Fitting a nanobody to a bacterial EndoU domain

The surface this nanobody covered, on an EndoU nuclease domain-containing protein from Lachnospiraceae, was a patch of largely hydrophobic strands bordered by loops and a helical segment. Those borders offered arginines, aspartates and exposed backbone, so a binder had both greasy and polar chemistry to match. Every structure and binding effect described here was computed rather than measured.

The target sequence: MQAQDFSPEGAGMSSGDLNWDKVVSKKGETRIDHVNRHSTPNPQRTTHGVFNGNPQDIINQAWKNKGNVVPIDDGMGGKIYNIPYKNAGYESGSINAGAKMDYITIIVVDGTNDVIAAFPSFGDYVK

The starting nanobody: QVQLVESGGGLVQPGRSLRLSCAASGYTSGIYEMAWYRQAPGKQRELVASIFADDTTRYADSVKGRFTISRDNGKNTVYLQMNSLKPEDTAVYYCNVNVGKYWGQGTQVTVSS

Predicted complex (target, then binder):
């Protein structure tokens, strides 16, 4: 009997690289295209985080280093990971314009590493 | 403090349409996802549709192709266009922000001949 697992609930499902190619729009737009919207400010929105660097690189690094973050079930086949990431980005939307964001939120298809969405956040995307 | 106000519910015949609206106000932190849930009598509350701040949308299989979630870019208002309504869509519909963090009071949708 093996008792080497200290956090078994996510270990096997959280290993491996994110898959950026599985969720595509009707017109073939990838999740990379969607997360790149967070490369530029959008003050027309109430909430719009902007990455302090290349979105895909930061998101992949956050995923690799997520540790024992417990995901939130979104009730529709998605898992939400709120991953601490110092100076991940800033708020460009109108609510808290300019505020520092120290989290990366990543949503994947449950049971997979298929990216649905990812963006910098304040880490308050939980109940 | 965040307040969510739903509107647009009503009694309609099968095959007709309704459009629900939810206006959010009073927020002091990020709004990353807005959603519609519903609860029919004797059933558990279920997620119907959600829209993320980057406009990514998700739908329950039971409503896919019939319902459309959208939002107003300059306001925190989310809409649910419900087409081809069926008696099985009868429920109280609730607006939600950030996966259960904030809830509206609900608006009744009744589909009956």
């Amino acid at each position: 009997m093996q008792a080497q697992d200290f956090s078994p609930e996510g270990a096997g499902m959280s290993s491996g690289d994110l898959n950026w190619d599985k969720v595509v729009s009707k017109k073939g737009e990838t999740r990379i295209d969607h997360v790149n919207r967070h490369s530029t400010p959008n003050p027309q929105r109430t909430t719009h985080g902007v990455f302090n660097g290349n979105p895909q690189d930061i998101i992949n690094q956050a995923w690799k280093n997520k540790g024992n973050v417990v995901p939130i079930d979104d009730g529709m086949g998605g898992k939400i990971y709120n991953i601490p990431y110092k100076n991940a980005g800033y708020e460009s939307g109108s609510i808290n314009a300019g505020a520092k964001m120290d989290y990366i939120t990543i949503i994947v298809v449950d049971g997979t590493n298929d990216v649905i969405a990812a963006f910098p956040s304040f880490g308050d995307y939980v109940k | 403090q965040v307040q969510l106000v739903e509107s647009g519910g009503g009694l309609v015949q099968p095959g007709r349409s309704l459009r629900l609206s939810c206006a959010a106000s009073g927020y002091t932190s990020g709004i990353y996802e807005m959603a519609w849930y519903r609860q029919a009598p004797g059933k558990q509350r279920e997620l119907v549709a959600s829209i993320f701040a980057d406009d990514t949308t998700r739908y329950a299989d039971s409503v896919k192709g019939r319902f459309t979630i959208s939002r107003d870019n300059g306001k925190n208002t989310v809409y649910l266009q419900m087409n081809s309504l069926k008696p099985e869509d009868t429920a109280v519909y609730y607006c939600n922000v950030n996966v259960g963090k904030y809830w509206g009071q609900g608006t009744q949708v009744t589909v009956s001949s």

Residues are numbered sequentially along each chain, not by an antibody scheme. In the starting model, the binder's CDR1 loop placed Tyr32 against target Phe119 and Tyr125. CDR2 formed salt bridges to target Arg45 and Asp74, and CDR3 reached target Ile80 and Asp124. Each trial mutated the best binder so far, called the reference, and was compared with it.

Trial 1 made Tyr32→Phe + Glu33→Asp in CDR1, and predicted binding weakened greatly relative to the reference. Binder Tyr32 had hydrogen-bonded to target Asp124 and the Phe122 backbone, and binder Glu33 to target Tyr125. The variant could not be placed confidently. Removing a hydroxyl and shortening an acid may have broken those bonds, though the effects could not be separated.

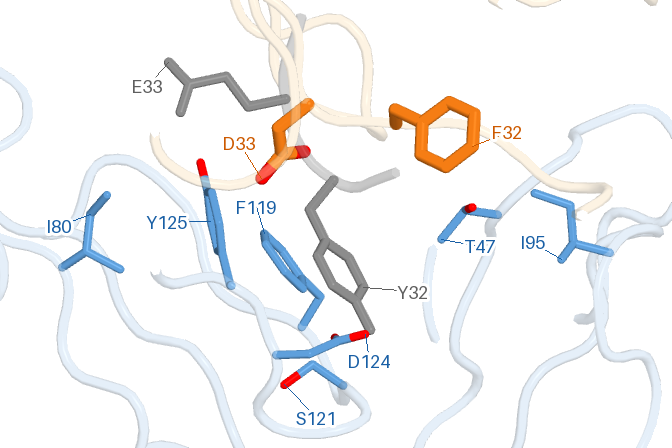
Tyr32→Phe + Glu33→Asp laid onto the reference pose, with old side chains gray, new ones orange, and target residues including Phe119, Asp124 and Tyr125 blue. Throughout, dashed lines are the polar contacts of just the one model drawn; the description keeps to bonds found in a majority of the models.

With Gly30→Leu + Phe52→Leu, in trial 2, the nanobody was predicted to bind far less strongly. In CDR1, leucine packed against target Thr47, Met101, Ser121 and Phe122, where glycine had made little contact. In CDR2, Leu52 still met target Ile107. Binder Tyr32 lost its packing on target Thr47, so crowding in CDR1 was one possible cause, and the missing aromatic ring in CDR2 another.

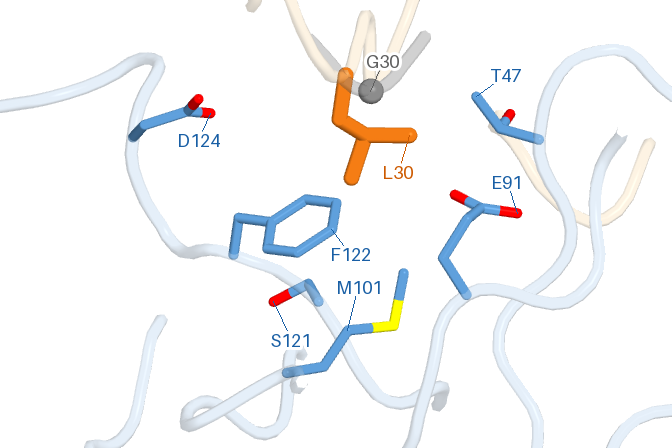
Gly30→Leu beside target Thr47, Met101, Ser121 and Phe122.

Taken together, Ser29→Tyr + Asp55→Thr appeared to strongly disfavor modelled binding in trial 3. Ser29 in CDR1 had hydrogen-bonded to target Asp124, and Asp55 in CDR2 had paired with target Arg45. No reliable pose emerged. Threonine cannot form that salt bridge and tyrosine needs much more room than serine, so either could have been responsible.

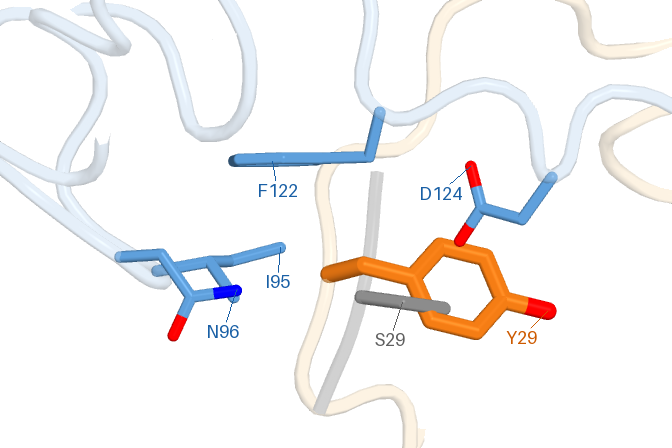
Ser29→Tyr laid onto the reference pose, near target Asn96, Phe122 and Asp124.

Against the reference, trial 4's Gly30→Val came out about equivalent in the prediction. Valine packed against target Thr47 and Phe122, which glycine had only grazed, but its CDR1 neighbors lost hydrogen bonds to target Asn96, Asp124 and Thr47. The gains and losses may have cancelled, and glycine stayed.

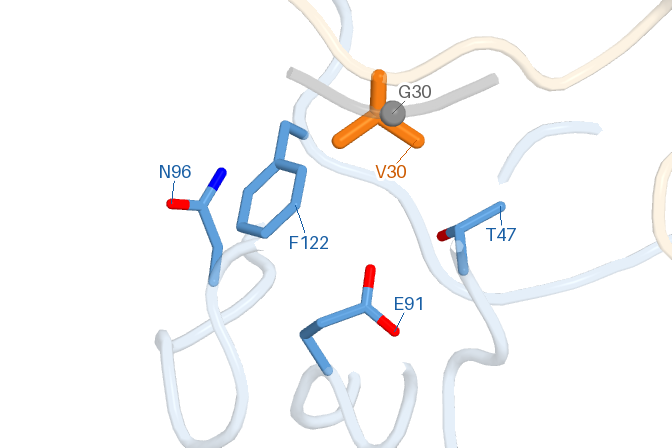
Gly30→Val beside target Thr47, Asn96 and Phe122.

Predicted affinity for the Ile31→Val variant, trial 5, stayed about the same. This CDR1 residue bonded to target Thr47 through its backbone both before and after, which probably explains why trimming the side chain mattered little. The mutation was not kept.

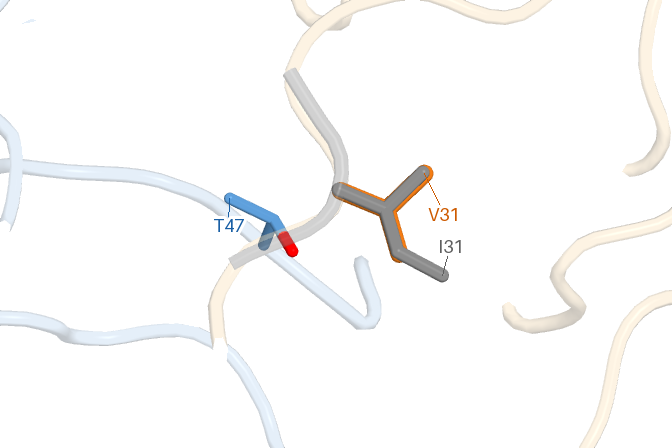
Ile31→Val next to target Thr47.

Trial 6 made Asp54→Gly + Gly100→Lys, and predicted binding improved relative to the reference. Position 54 in CDR2 kept its backbone hydrogen bond to target Arg37, while position 100 in CDR3 had no consistent partner as either residue. Binder Phe52 gained packing on target Ile116, but CDR1 lost hydrogen bonds to target Asn96 and Asp124. These contacts did not clearly explain the gain. Both mutations were carried forward.

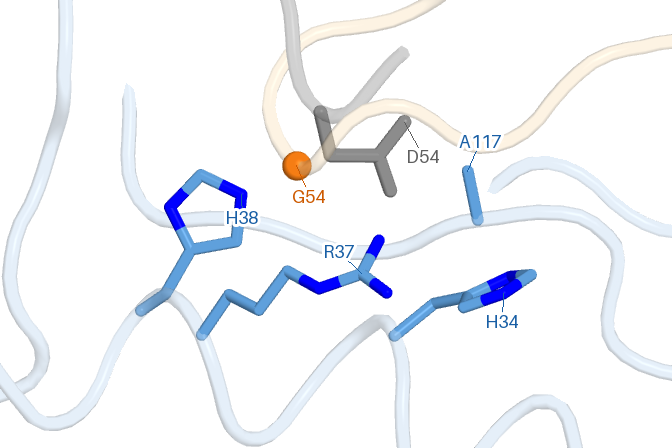
Asp54→Gly near target His34, Arg37 and His38.

With Glu33→Leu + Gly54→Asp, in trial 7, the nanobody was expected to bind more strongly. Binder Leu33 gave up glutamate's contacts with target Tyr125 and only brushed Ile80. The pose shifted, and the restored binder Asp54 hydrogen-bonded to target His34 and packed against His34, His38 and Phe119, replacing glycine's bond to Arg37. Binder Tyr32 and Phe52 both gained contact with target Ile80. Releasing target Tyr125 may have let the nanobody settle differently, though neither mutation was tested alone. This became the reference.

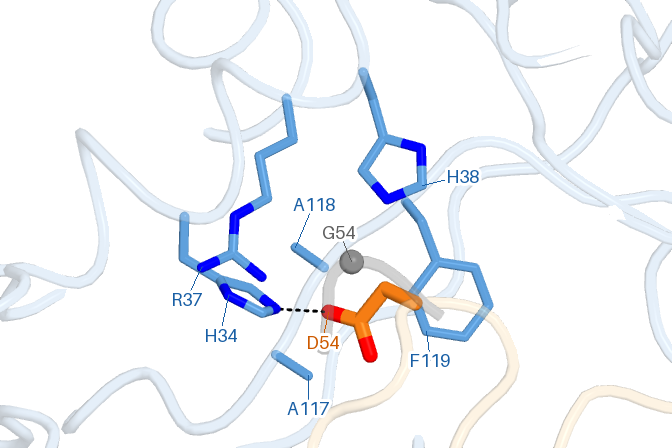
Gly54→Asp among target His34, His38 and Phe119.

On its own, Asn98→Lys appeared to strongly disfavor predicted binding in trial 8. The CDR3 asparagine had hydrogen-bonded to target Asp124, whereas lysine hardly met that residue despite its opposite charge. Binder Tyr32 also left target Ile80, and binder Phe52 and Ala53 left target Phe119. The shorter side chain's geometry seemed to matter more than added charge.

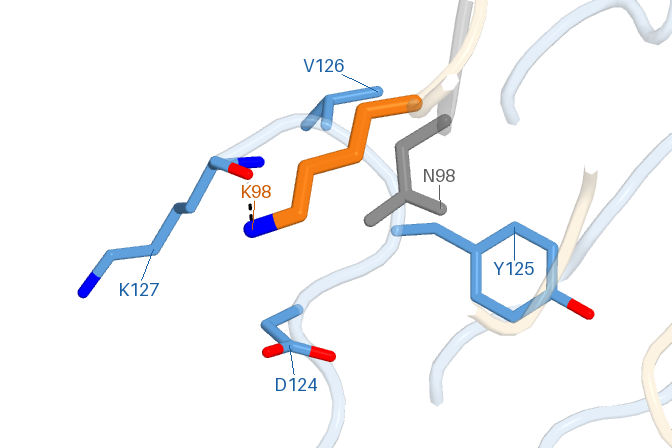
Asn98→Lys near target Asp124, Tyr125 and Val126.

Compared with the reference, Tyr59→Asn was computed to be worse in trial 9. Both versions of this CDR2 residue only skimmed target Met76, so direct contacts did not explain the result. Elsewhere, a salt bridge that binder Lys100 had by then formed with target Asp124 disappeared, hinting at an indirect effect.

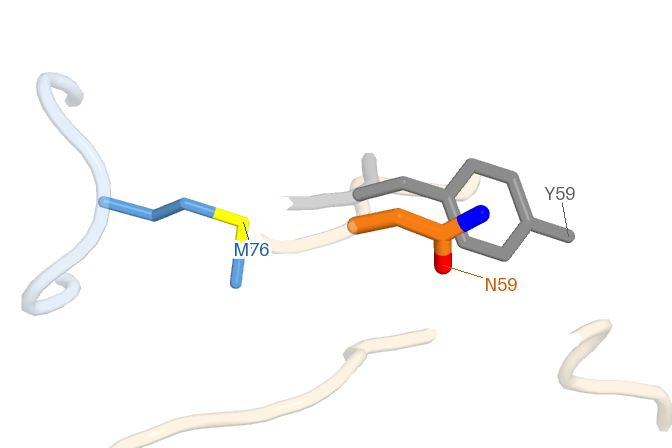
Tyr59→Asn beside target Met76.

Predicted affinity for the Ser29→Glu variant, trial 10, went down sharply. In the reference, this CDR1 serine made only glancing contact with target Asn96 and Phe122. Glutamate brought a negative charge close to target Asp124, and binder Tyr32 lost packing on target Ile80 and Asp124. Repulsion between the acids was a plausible cause.

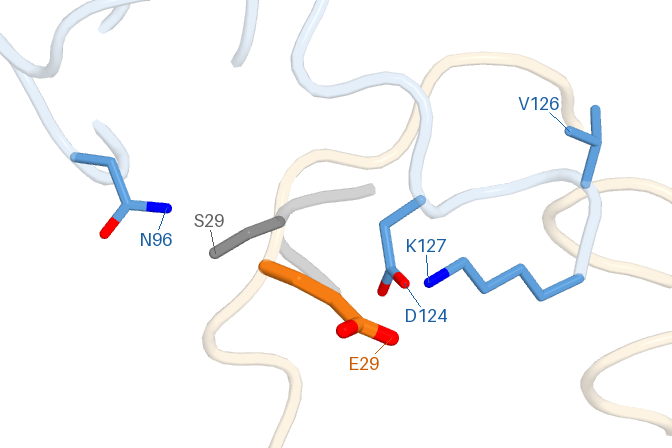
Ser29→Glu near target Asn96 and Asp124.

Trial 11 made Ala53→Arg in CDR2, and modelled binding improved relative to the reference. Alanine had simply rested against target Phe119. Arginine kept that contact, added packing and a backbone hydrogen bond with target Thr47, and formed a salt bridge with target Glu91. Its long hydrocarbon stem seemed suited to lying along the surface while its charged tip reached an acid beyond alanine's range. Arg53 joined the reference.

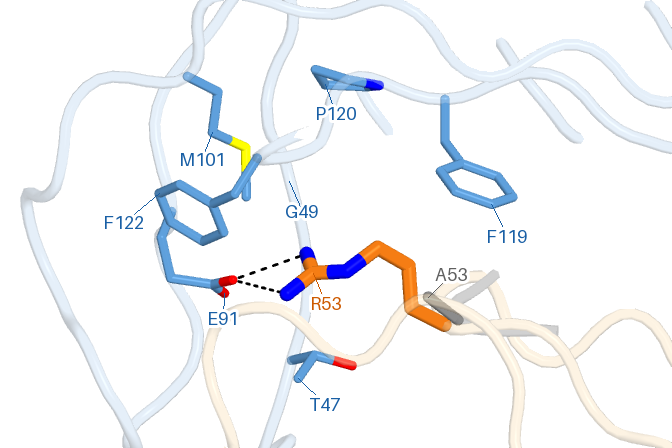
Ala53→Arg with target Thr47, Glu91 and Phe119.

With Arg58→Tyr, in trial 12, the nanobody was predicted to bind much less strongly. This CDR2 arginine had formed a salt bridge with target Asp74, hydrogen-bonded to the Met76 backbone and lain against Ile116. The variant had no dependable pose. Tyrosine offers bulk and a hydroxyl, but presumably could not stand in for the charged group.

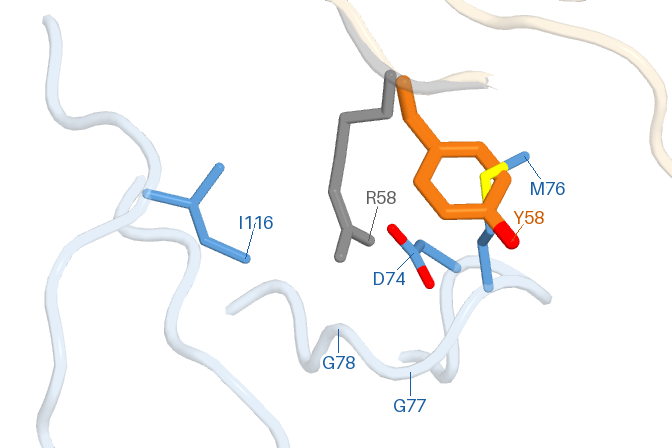
Arg58→Tyr laid onto the reference pose, near target Asp74, Met76 and Ile116.

As a pair, Ser29→Phe + Tyr32→Gly appeared to heavily disfavor computed binding in trial 13. Binder position 29 moved its packing from target Asn96 to Phe122. Binder Tyr32 had covered target Ile80, Asn82, Phe119 and Asp124, while glycine scarcely reached the surface, and binder Arg53 lost its hold on target Thr47. Removing the tyrosine ring was a likely cost, although the phenylalanine may have contributed.

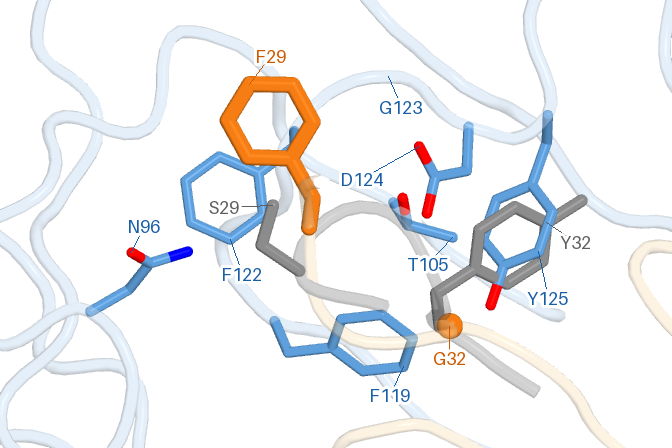
Ser29→Phe + Tyr32→Gly with target Asn96, Phe119, Phe122 and Asp124.

Set against the reference, trial 14's Arg53→Val + Lys100→Arg was predicted to be far worse. Binder Arg100 preserved the salt bridge to target Asp124. Binder Val53 still touched target Thr47 and Phe119 but could not pair with Glu91, and its backbone bond switched from Thr47 to Arg45. The pose shifted, taking binder Tyr32 off target Ile80, Asn82 and Asp124. The lost charge pair and the movement may both have mattered.

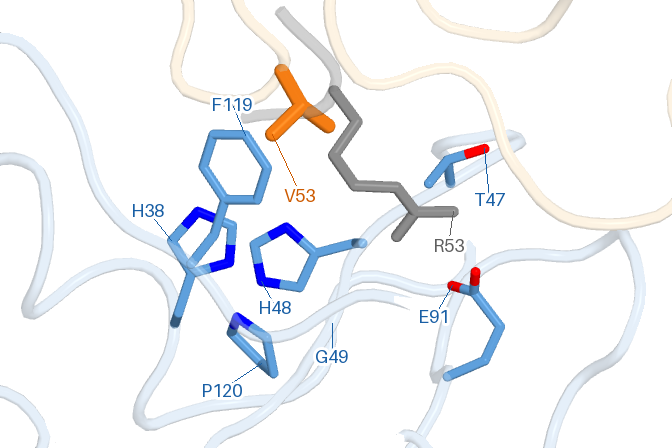
Arg53→Val with target Thr47, Glu91 and Phe119.

Predicted affinity for the Ser29→Val + Arg58→His variant, trial 15, fell steeply. Binder Ser29 had rested on target Asn96, and binder Arg58 had engaged target Asp74 and Met76. The new pose was too uncertain to read. Histidine is shorter than arginine and mostly neutral, so it probably could not keep the salt bridge, though valine's share was unknown.

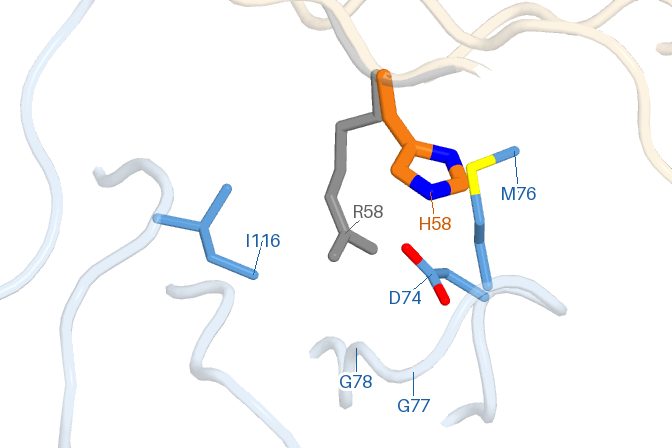
Arg58→His laid onto the reference pose, beside target Asp74 and Met76.

Trial 16 made Arg58→Ala, and predicted binding weakened greatly relative to the reference. Again the nanobody found no convincing placement. Alanine removed the atoms that had met target Asp74, Met76 and Ile116 without adding anything likely to clash, suggesting that arginine's own interactions were what this position needed.

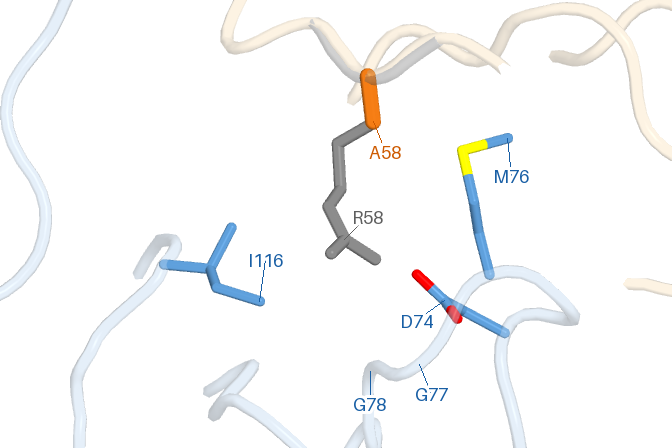
Arg58→Ala laid onto the reference pose, with target Asp74, Met76 and Ile116.

With Asp54→Trp, in trial 17, the nanobody was expected to bind far less strongly. The CDR2 aspartate had hydrogen-bonded to target His34 and sat against Phe119, while the variant gave no trustworthy pose. Since glycine had been accepted here earlier, tryptophan's bulk seemed a likelier problem than the missing charge alone.

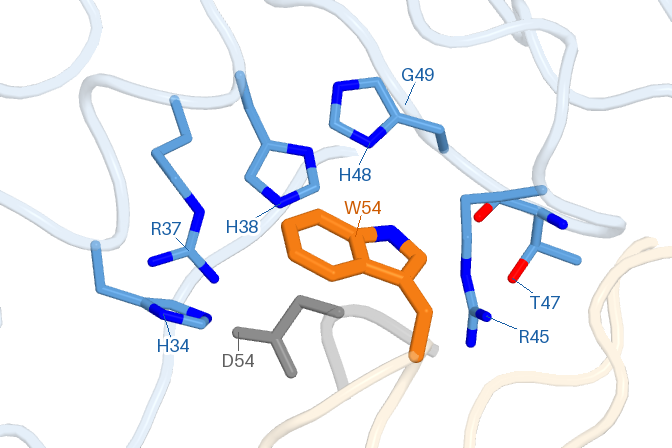
Asp54→Trp laid onto the reference pose, near target His34, Arg37 and His38.

Together, Ser29→Asn + Asp54→Leu appeared to strongly disfavor modelled binding in trial 18. The original residues had contacted target Asn96, His34 and Phe119, and their replacements could not be positioned with confidence. Leucine branches like aspartate, but its side chain cannot hydrogen-bond and may have fitted poorly beside the target's histidines. The asparagine's effect was not isolated.

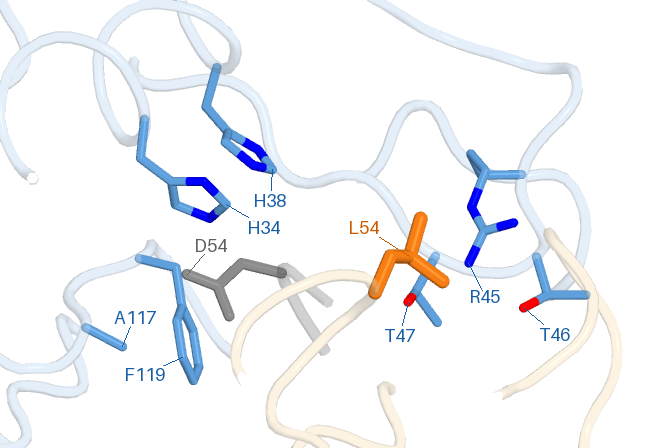
Asp54→Leu laid onto the reference pose, near target His34, His38 and Phe119.

The best design overall came from trial 11. It differed from the start by Glu33→Leu + Ala53→Arg + Gly100→Lys, with position 54 back at aspartate. Its interface was modelled confidently, and its predicted binding was far better than the starting nanobody's.

The final nanobody: QVQLVESGGGLVQPGRSLRLSCAASGYTSGIYLMAWYRQAPGKQRELVASIFRDDTTRYADSVKGRFTISRDNGKNTVYLQMNSLKPEDTAVYYCNVNVKKYWGQGTQVTVSS

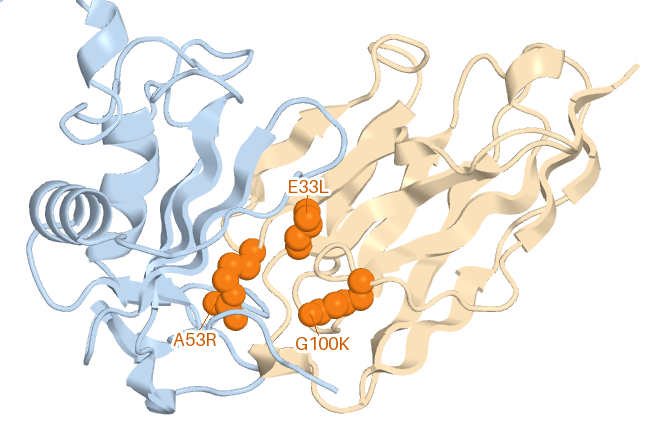
The final complex, with the target pale blue, the binder pale orange, and binder Leu33, Arg53 and Lys100 as orange spheres.

The predictions favored a binder that covered the target's hydrophobic strands with aromatic rings and matched the charges around them. Binder Tyr32 and Phe52 both lay on target Ile80 and Phe119, and every variant that replaced either fared much worse, though always with a second mutation. CDR2 carried much of the polar interface. The clearest preferences there were for arginine at 58 facing target Asp74, arginine at 53 reaching target Glu91, and a compact residue such as aspartate at 54 beside target His34. Binder Asp55 paired with target Arg45, but was never tested alone.

Around target Asp124, the favored arrangement was a hydrogen bond from binder Asn98 and a salt bridge from binder Lys100, although Lys100, like Leu33, arrived as half of a double mutation. Binder positions 30 and 31 each tolerated valine without benefit, and Tyr59 was worth keeping despite its slight contact. The predictions argued against an acid at binder position 29, a bulky hydrophobic residue at 54, lysine at 98, and giving up the arginine at 58.